# Nanobody design against a bacterial acylphosphatase

The target was a bacterial acylphosphatase, a small enzyme that hydrolyses acyl phosphates.

Target sequence: MHIARYFLISGRVQGVGYRYFAMRAANHYQLSGYVRNLISGQVEIIVEGQREAIEGFKKELAAGPYHAQVVQLEEKVLEISGRYQGFRIDY

The binder was a 119-residue nanobody, numbered here sequentially rather than by an antibody scheme.

Starting sequence: QVQLVESGGGLVQAGGSLRLSCTASGRTYSIHNYAWFRQAPGKEREFLATVRVRDGNTYYMDSVKGRFTISRDKGKNTVYLQMDSLKPEDTAVYYCTAKPAKMRILRYWGQGTQVTVSS

Co-folded model of the target and the binder:
Amino acid sequence: MHIARYFLISGRVQGVGYRYFAMRAANHYQLSGYVRNLISGQVEIIVEGQREAIEGFKKELAAGPYHAQVVQLEEKVLEISGRYQGFRIDY
Amino acid sequence: QVQLVESGGGLVQAGGSLRLSCTASGRTYSIHNYAWFRQAPGKEREFLATVRVRDGNTYYMDSVKGRFTISRDKGKNTVYLQMDSLKPEDTAVYYCTAKPAKMRILRYWGQGTQVTVSS
């Protein structure tokens, strides 16, 4: 079942390799979408793909790379758009 | 289930200090980190600082770095936020939070304590 999700990550999550970590995880789970840093210090992620893959991806996001400290992961349901080809870092 | 109770909020003049306390109680779970958030009227909730339980490592957002200090008392399951050089813009409800170590991305939240900084 294809679904879409928005994630907002708070904590020590910028400048610690989080965006690259997220891209590697998304590629592993064959998800499309993007990751970007927000001015607020949070990281924003949109993904589209299989429900089970997104659940695995979410667990990776909550753990984060070695130097990150993930304090909060917020999730919102989105309508699937089908507009993403692969997963990219959006600057 | 972890219950978090904040205390130490109140009214203080700009330039002053407050120390917030938060005691964790209930069934004891391994805690990965404690974090403080705040929410000013009409604004979104803002992450401020975190401490990782296993090694005591701390991290601060730039807005509070150098003025606020997060610490904990391991023996009492208590976390603190020392707030110095307070400004009127620090006026908000302050929330203590905790993330369990093992099973979920869930975060437990306290009820909040009001801090009001007058000019």

The site on the target comprised a helical stretch from K58 to A63, the strand from Q69 to L73, and nearby S10, G11, R12, S40 and G41. All structures, and all verdicts on whether a replacement helped, hurt or left binding alone, came from computation rather than experiment. Each round applied replacements to the current lead, initially the starting nanobody, and compared the result with it.

## The CDR loops at the target surface

Round 1 made Y59N in CDR2. The starting design could not be placed reliably on the target, so the tyrosine had no assignable contacts. The variant ranked lower. It also lacked a dependable pose, leaving no contacts to explain the decline.

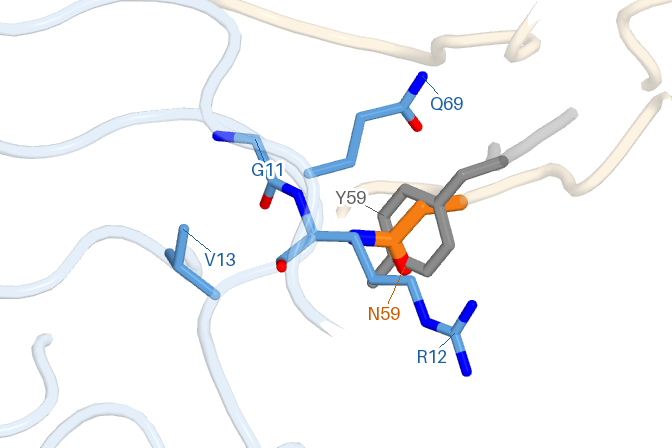
Y59N near target G11, R12, V13 and Q69, with the old side chain in gray, the new one in orange and target residues in blue. These views use one predicted model apiece and draw its polar contacts as dashes; only those that persist from model to model count as bonds in the text.

Round 2 combined N33L in CDR1 with M103G in CDR3, again at positions without known partners. This design ranked far higher and became the current lead. It had a defined pose, with L33 against target Q69 and V71 and G103 grazing target K59, A62 and A63. Leucine may have given V71 a nonpolar partner, while glycine may have eased the loop's approach to the helix. The two contributions could not be separated.

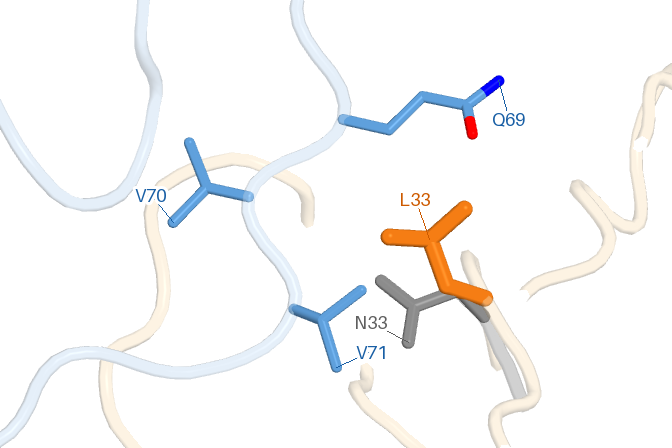
N33L beside target Q69, V70 and V71.

In round 3, Y59F removed the hydroxyl from a tyrosine that rested on target G11 and R12. The ranking was essentially unchanged, and the lead was kept. Phenylalanine made the same contacts, suggesting that the ring mattered more than the hydroxyl.

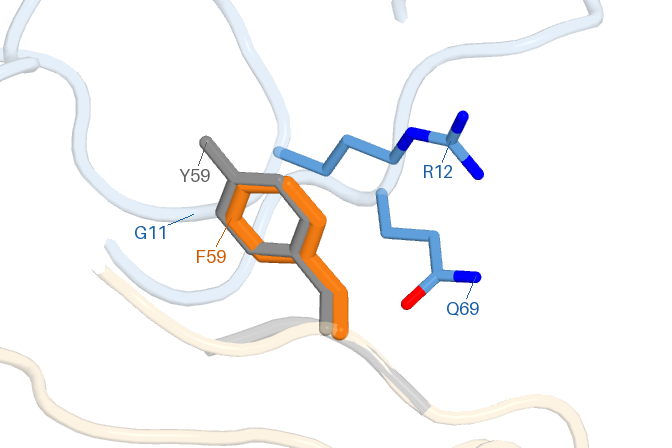
Y59F beside target G11, R12 and Q69.

## CDR2 and CDR3 around the helix and strand

Round 4 paired Y59F with K102S in CDR3, where the lysine lay against target A63. The pair ranked lower. F59 kept the tyrosine's contacts, but S102 only brushed A63, and binder K99 lost its packing on target V70 and V71. Since Y59F alone had been neutral, the serine was the likelier cause.

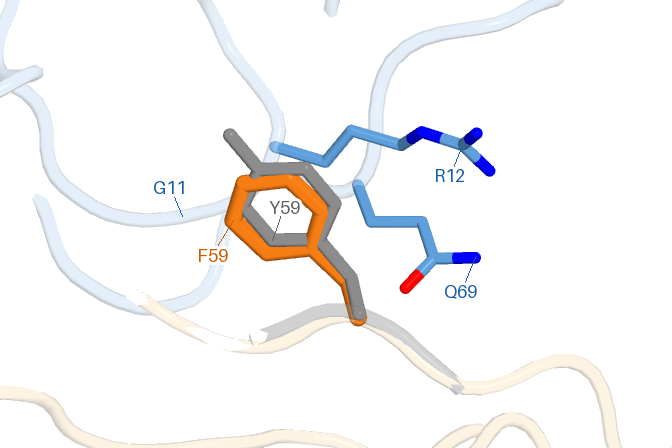
Y59F, one of the two replacements, with target G11, R12 and Q69.

Round 5 applied K102S alone, shortening the side chain that met target A63. It too ranked lower. Serine scarcely reached A63, and binder K99 lost contact with target V71. In this lead, the long hydrocarbon portion of lysine probably helped seat CDR3 against the helix.

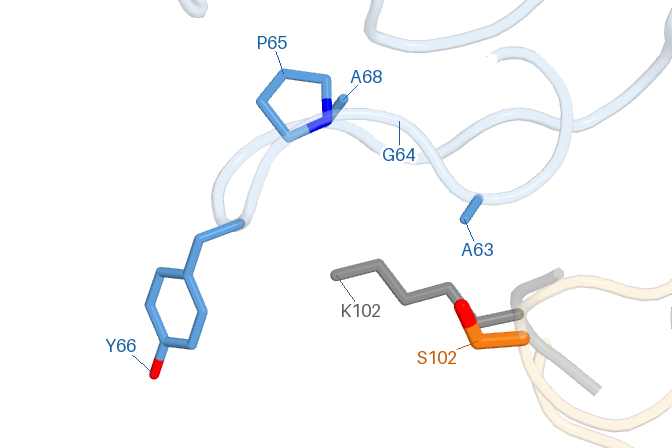
K102S near target A63, G64, P65, Y66 and A68.

Round 6 introduced R52Y in CDR2, at an arginine that made only marginal contact with target Q69. The design ranked far lower and could no longer be placed with confidence. So light a contact did not explain the loss, although a rigid ring may have fitted poorly where a flexible, charged chain had been.

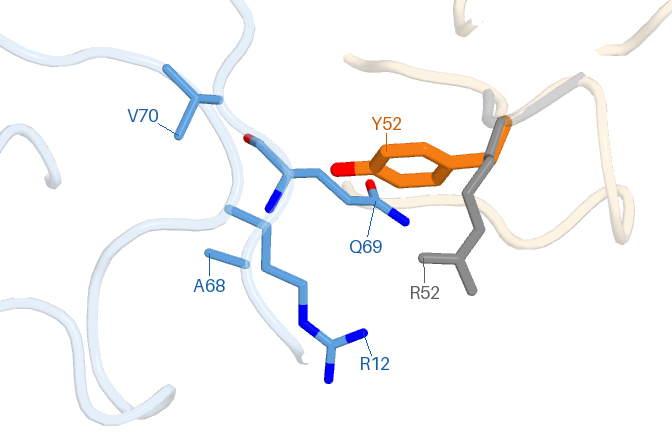
R52Y laid onto the earlier design's pose, near target R12, A68, Q69 and V70.

Round 7 reversed a charge in CDR3 with R107E. The arginine had hydrogen-bonded to the backbone of target V71 and packed against Q72. The variant ranked far higher and took over as the current lead. Glutamate kept only the Q72 packing, and binder K99 lost both its hydrogen bond to the target A62 backbone and its contact with V70. These losses did not account for the gain. One possibility was that a less positive CDR3 suited a site bearing target K58 and K59.

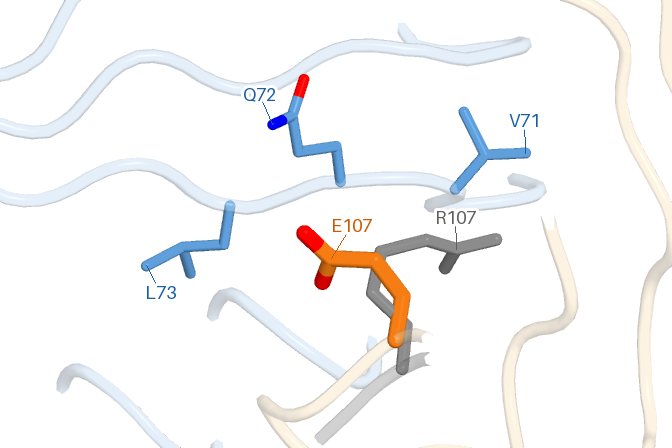
R107E beside target V71, Q72 and L73.

## CDR3 along the helix

Round 8 combined Y59F/K102S/I105V. In the current lead, Y59 lay on target R12 and I105 on target K58, while K102 packed against target A63 and hydrogen-bonded to the Y66 backbone. The combination ranked lower. F59 and V105 kept their partners and binder K99 regained target V70, but S102 made no persistent contact. Loss of the lysine's two interactions was a plausible cause.

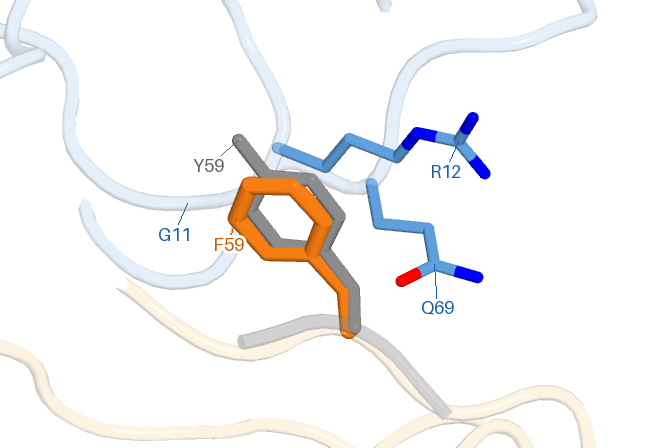
Y59F, one of the three replacements, near target G11, R12 and Q69.

Round 9 applied Y59F/K102S to the same lead, altering the ring on target R12 and the lysine that reached target A63 and Y66. A lower ranking followed. F59 touched target G11 as well as R12, and binder K99 picked up target V70, but S102 merely skimmed A63. The added packing apparently did not offset removal of the lysine.

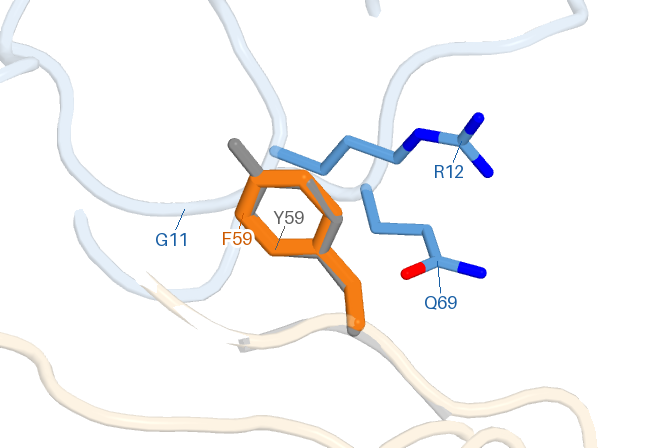
Y59F, made together with K102S, shown with target G11, R12 and Q69.

Round 10 shortened three CDR3 side chains with K102S/I105V/L106V. K102 had engaged target A63 and Y66, I105 had met target K58, and L106 had no lasting partner. The design ranked about level with the lead and was not adopted. Neither S102 nor V106 held a contact, while V105 reached both target K58 and K59. That wider contact, or a change in loop shape, may have compensated for the serine, whose cost evidently depended on its surroundings.

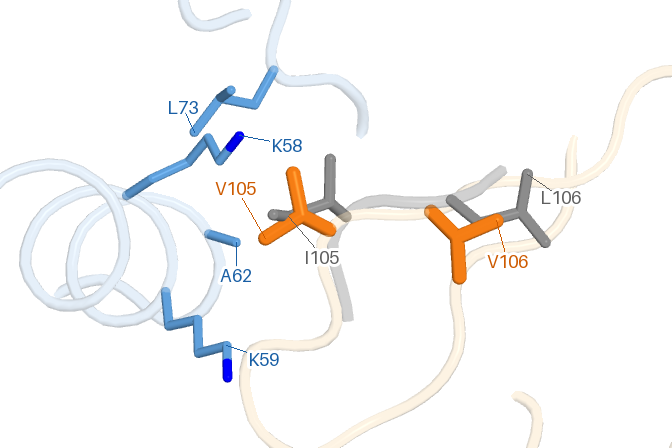
I105V and L106V near target K58, K59, A62 and L73.

Round 11 tested I105V alone, trimming one carbon from the side chain on target K58. The ranking held about steady, and the lead stayed in place. Valine still packed on K58, so the extra carbon seemed dispensable. Binder K102 lost its hydrogen bond to the target Y66 backbone, suggesting that this bond was not essential either.

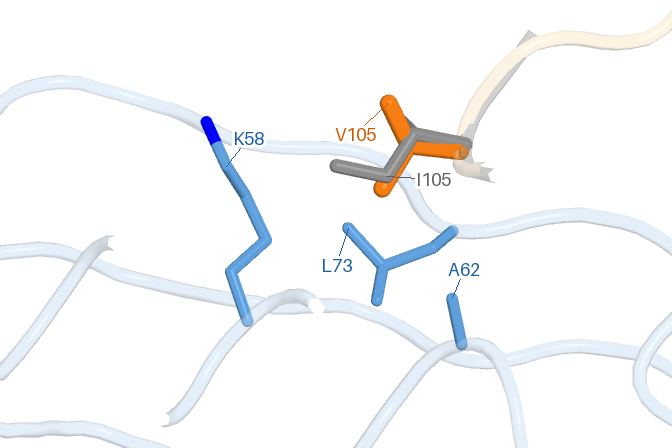
I105V beside target K58, A62 and L73.

## CDR1 and CDR2 facing R12, Q69 and V71

Round 12 made L33N/T50D/Y59W. L33 had packed on target Q69, T50 on target Q69 and V71, and Y59 on target R12. The variant ranked far lower, with no reliable pose. Asparagine restored the starting residue, aspartate put a charge where threonine had met the nonpolar V71, and tryptophan enlarged the ring. Any of these could have disrupted the fit.

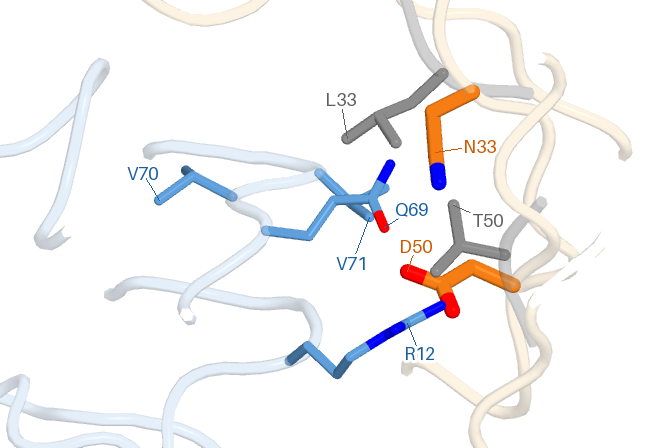
T50D and L33N near target R12, Q69, V70 and V71.

In round 13, Y59L exchanged the aromatic ring on target R12 for a branched aliphatic chain. This single replacement ranked far lower and left the pose uncertain. Given that phenylalanine had been tolerated, hydrophobicity alone appeared insufficient. A flat ring probably offered a better surface for the target's arginine.

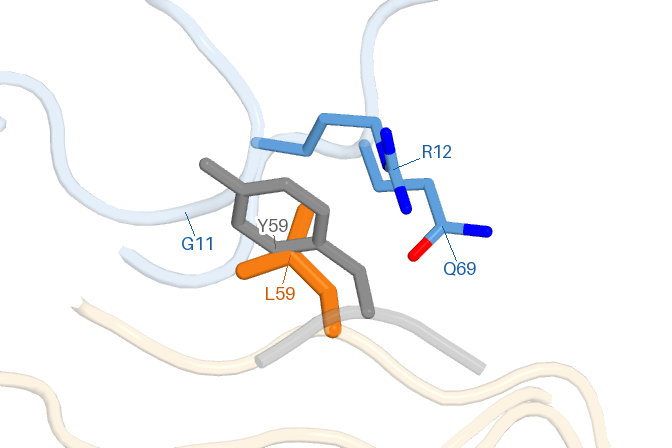
Y59L near target G11, R12 and Q69.

Round 14 joined A35V in CDR1 with Y59S. The alanine had sat against target V71, and the tyrosine against target R12. The pair ranked far lower, and no dependable pose emerged. Losing the ring was consistent with the leucine result, but valine may also have crowded V71, and neither replacement was tested alone.

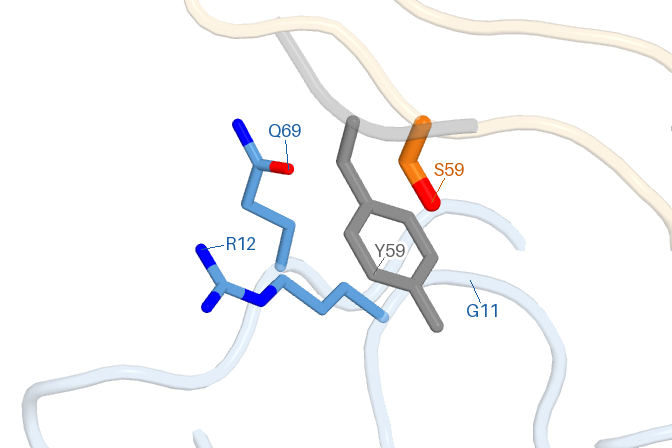
Y59S, made together with A35V, near target G11, R12 and Q69.

## CDR3 between the helix and strand

Round 15 introduced K99Y at a lysine that packed on target V71. The design ranked far lower. Tyrosine kept that contact and added a hydrogen bond to the V71 backbone, but the pose shifted. Binder F37, T50 and I105 lost their packing on target S10, V71 and K58, respectively. The bulky ring seemed to gain one local bond by displacing the wider interface.

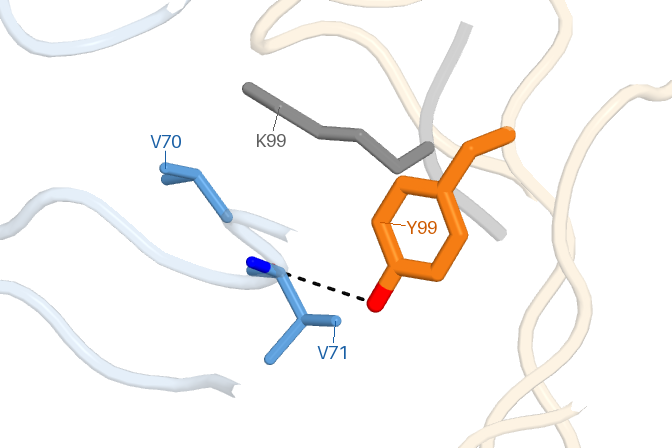
K99Y beside target V70 and V71.

Round 16 placed a small polar residue at the contact with target K58 through I105S. The ranking showed little change, and the lead was retained. Serine lightly touched target K58, A62 and L73, and binder K102 lost its bond to the target Y66 backbone. As with valine, the result suggested that position 105 did not need a large hydrophobic side chain.

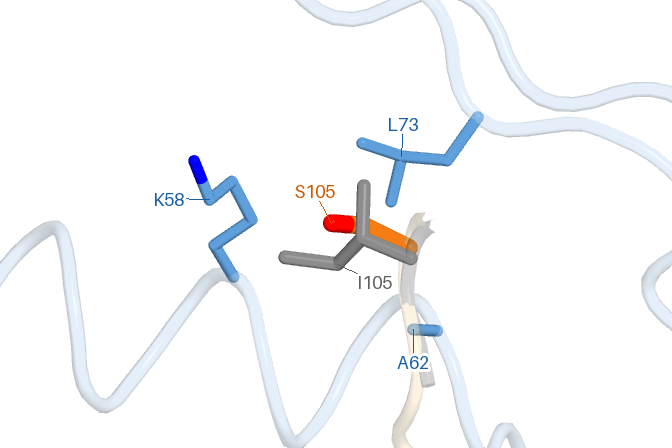
I105S near target K58, A62 and L73.

Round 17 combined K102S/I105V/E107T. K102 had contacted target A63 and Y66, I105 had packed on target K58, and E107 had rested against target Q72. This design ranked higher and became the current lead. S102 only grazed A63 and V105 stayed on K58, while T107 hydrogen-bonded to both the target V71 backbone and Q72. Binder K99 regained its bond to the target A62 backbone, and framework W109 formed one with target Q72. Threonine's short, hydroxyl-bearing side chain was the likeliest source of the gain, because the other two replacements had not helped in earlier rounds. It was not, however, tested alone.

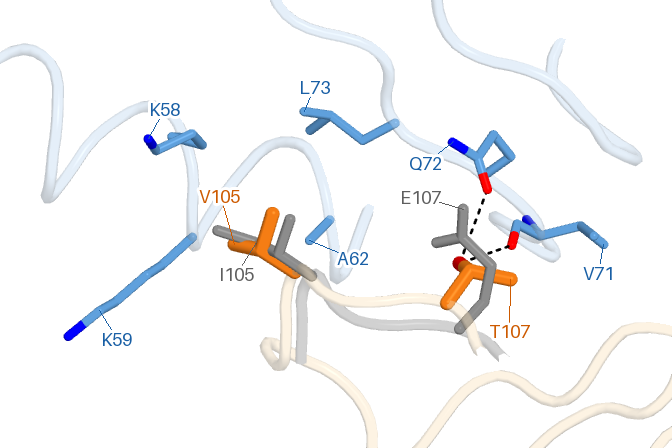
I105V and E107T with target K58, K59, A62, V71, Q72 and L73.

## What the target wants from a binder

The round 17 design was the best overall. It carried N33L/K102S/M103G/I105V/R107T relative to the start, ranked far higher than that design, and had a confidently predicted interface.

Final sequence: QVQLVESGGGLVQAGGSLRLSCTASGRTYSIHLYAWFRQAPGKEREFLATVRVRDGNTYYMDSVKGRFTISRDKGKNTVYLQMDSLKPEDTAVYYCTAKPASGRVLTYWGQGTQVTVSS

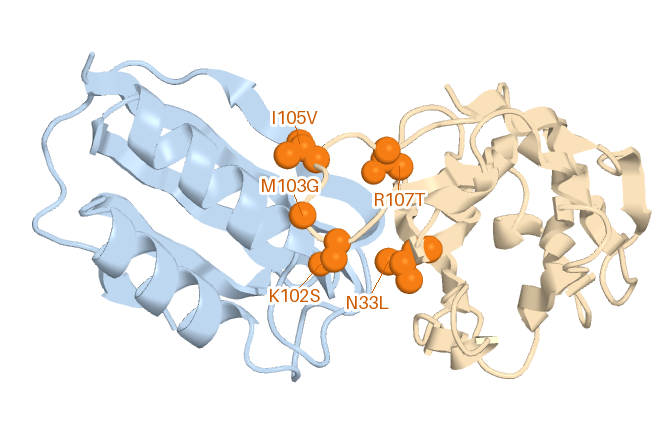
The final complex, with the target in pale blue, the binder in pale orange and side chains that differ from the start as orange spheres.

The predictions favored compact, mostly nonpolar packing around target V71, supplied by binder L33, A35 and T50 together with framework F37 and F47. The two phenylalanines also covered target S10 and G11. Leucine at 33 and glycine at 103 were favored as a pair. Around this core, the modelled hydrogen bonds ran from binder N57 to target Q69, from K99 to the target A62 backbone, from T107 to the target V71 backbone and Q72, and from W109 to target Q72.

Binder position 59 favored tyrosine or phenylalanine against target R12. At binder position 107, glutamate was preferred to arginine, and a small polar threonine featured in the best design. Position 105 tolerated isoleucine, valine or serine beside target K58. Lysine was generally the safer choice at 102, although serine was accommodated alongside some other CDR3 replacements.

The predictions argued against non-aromatic residues at binder position 59 and against tyrosine at 52 or 99. Added charge or bulk at 50 and 35, next to target V71, also warranted caution, though those replacements were tested only in combination. An extra hydrogen bond brought no predicted benefit when it came with a shifted pose and lost packing elsewhere.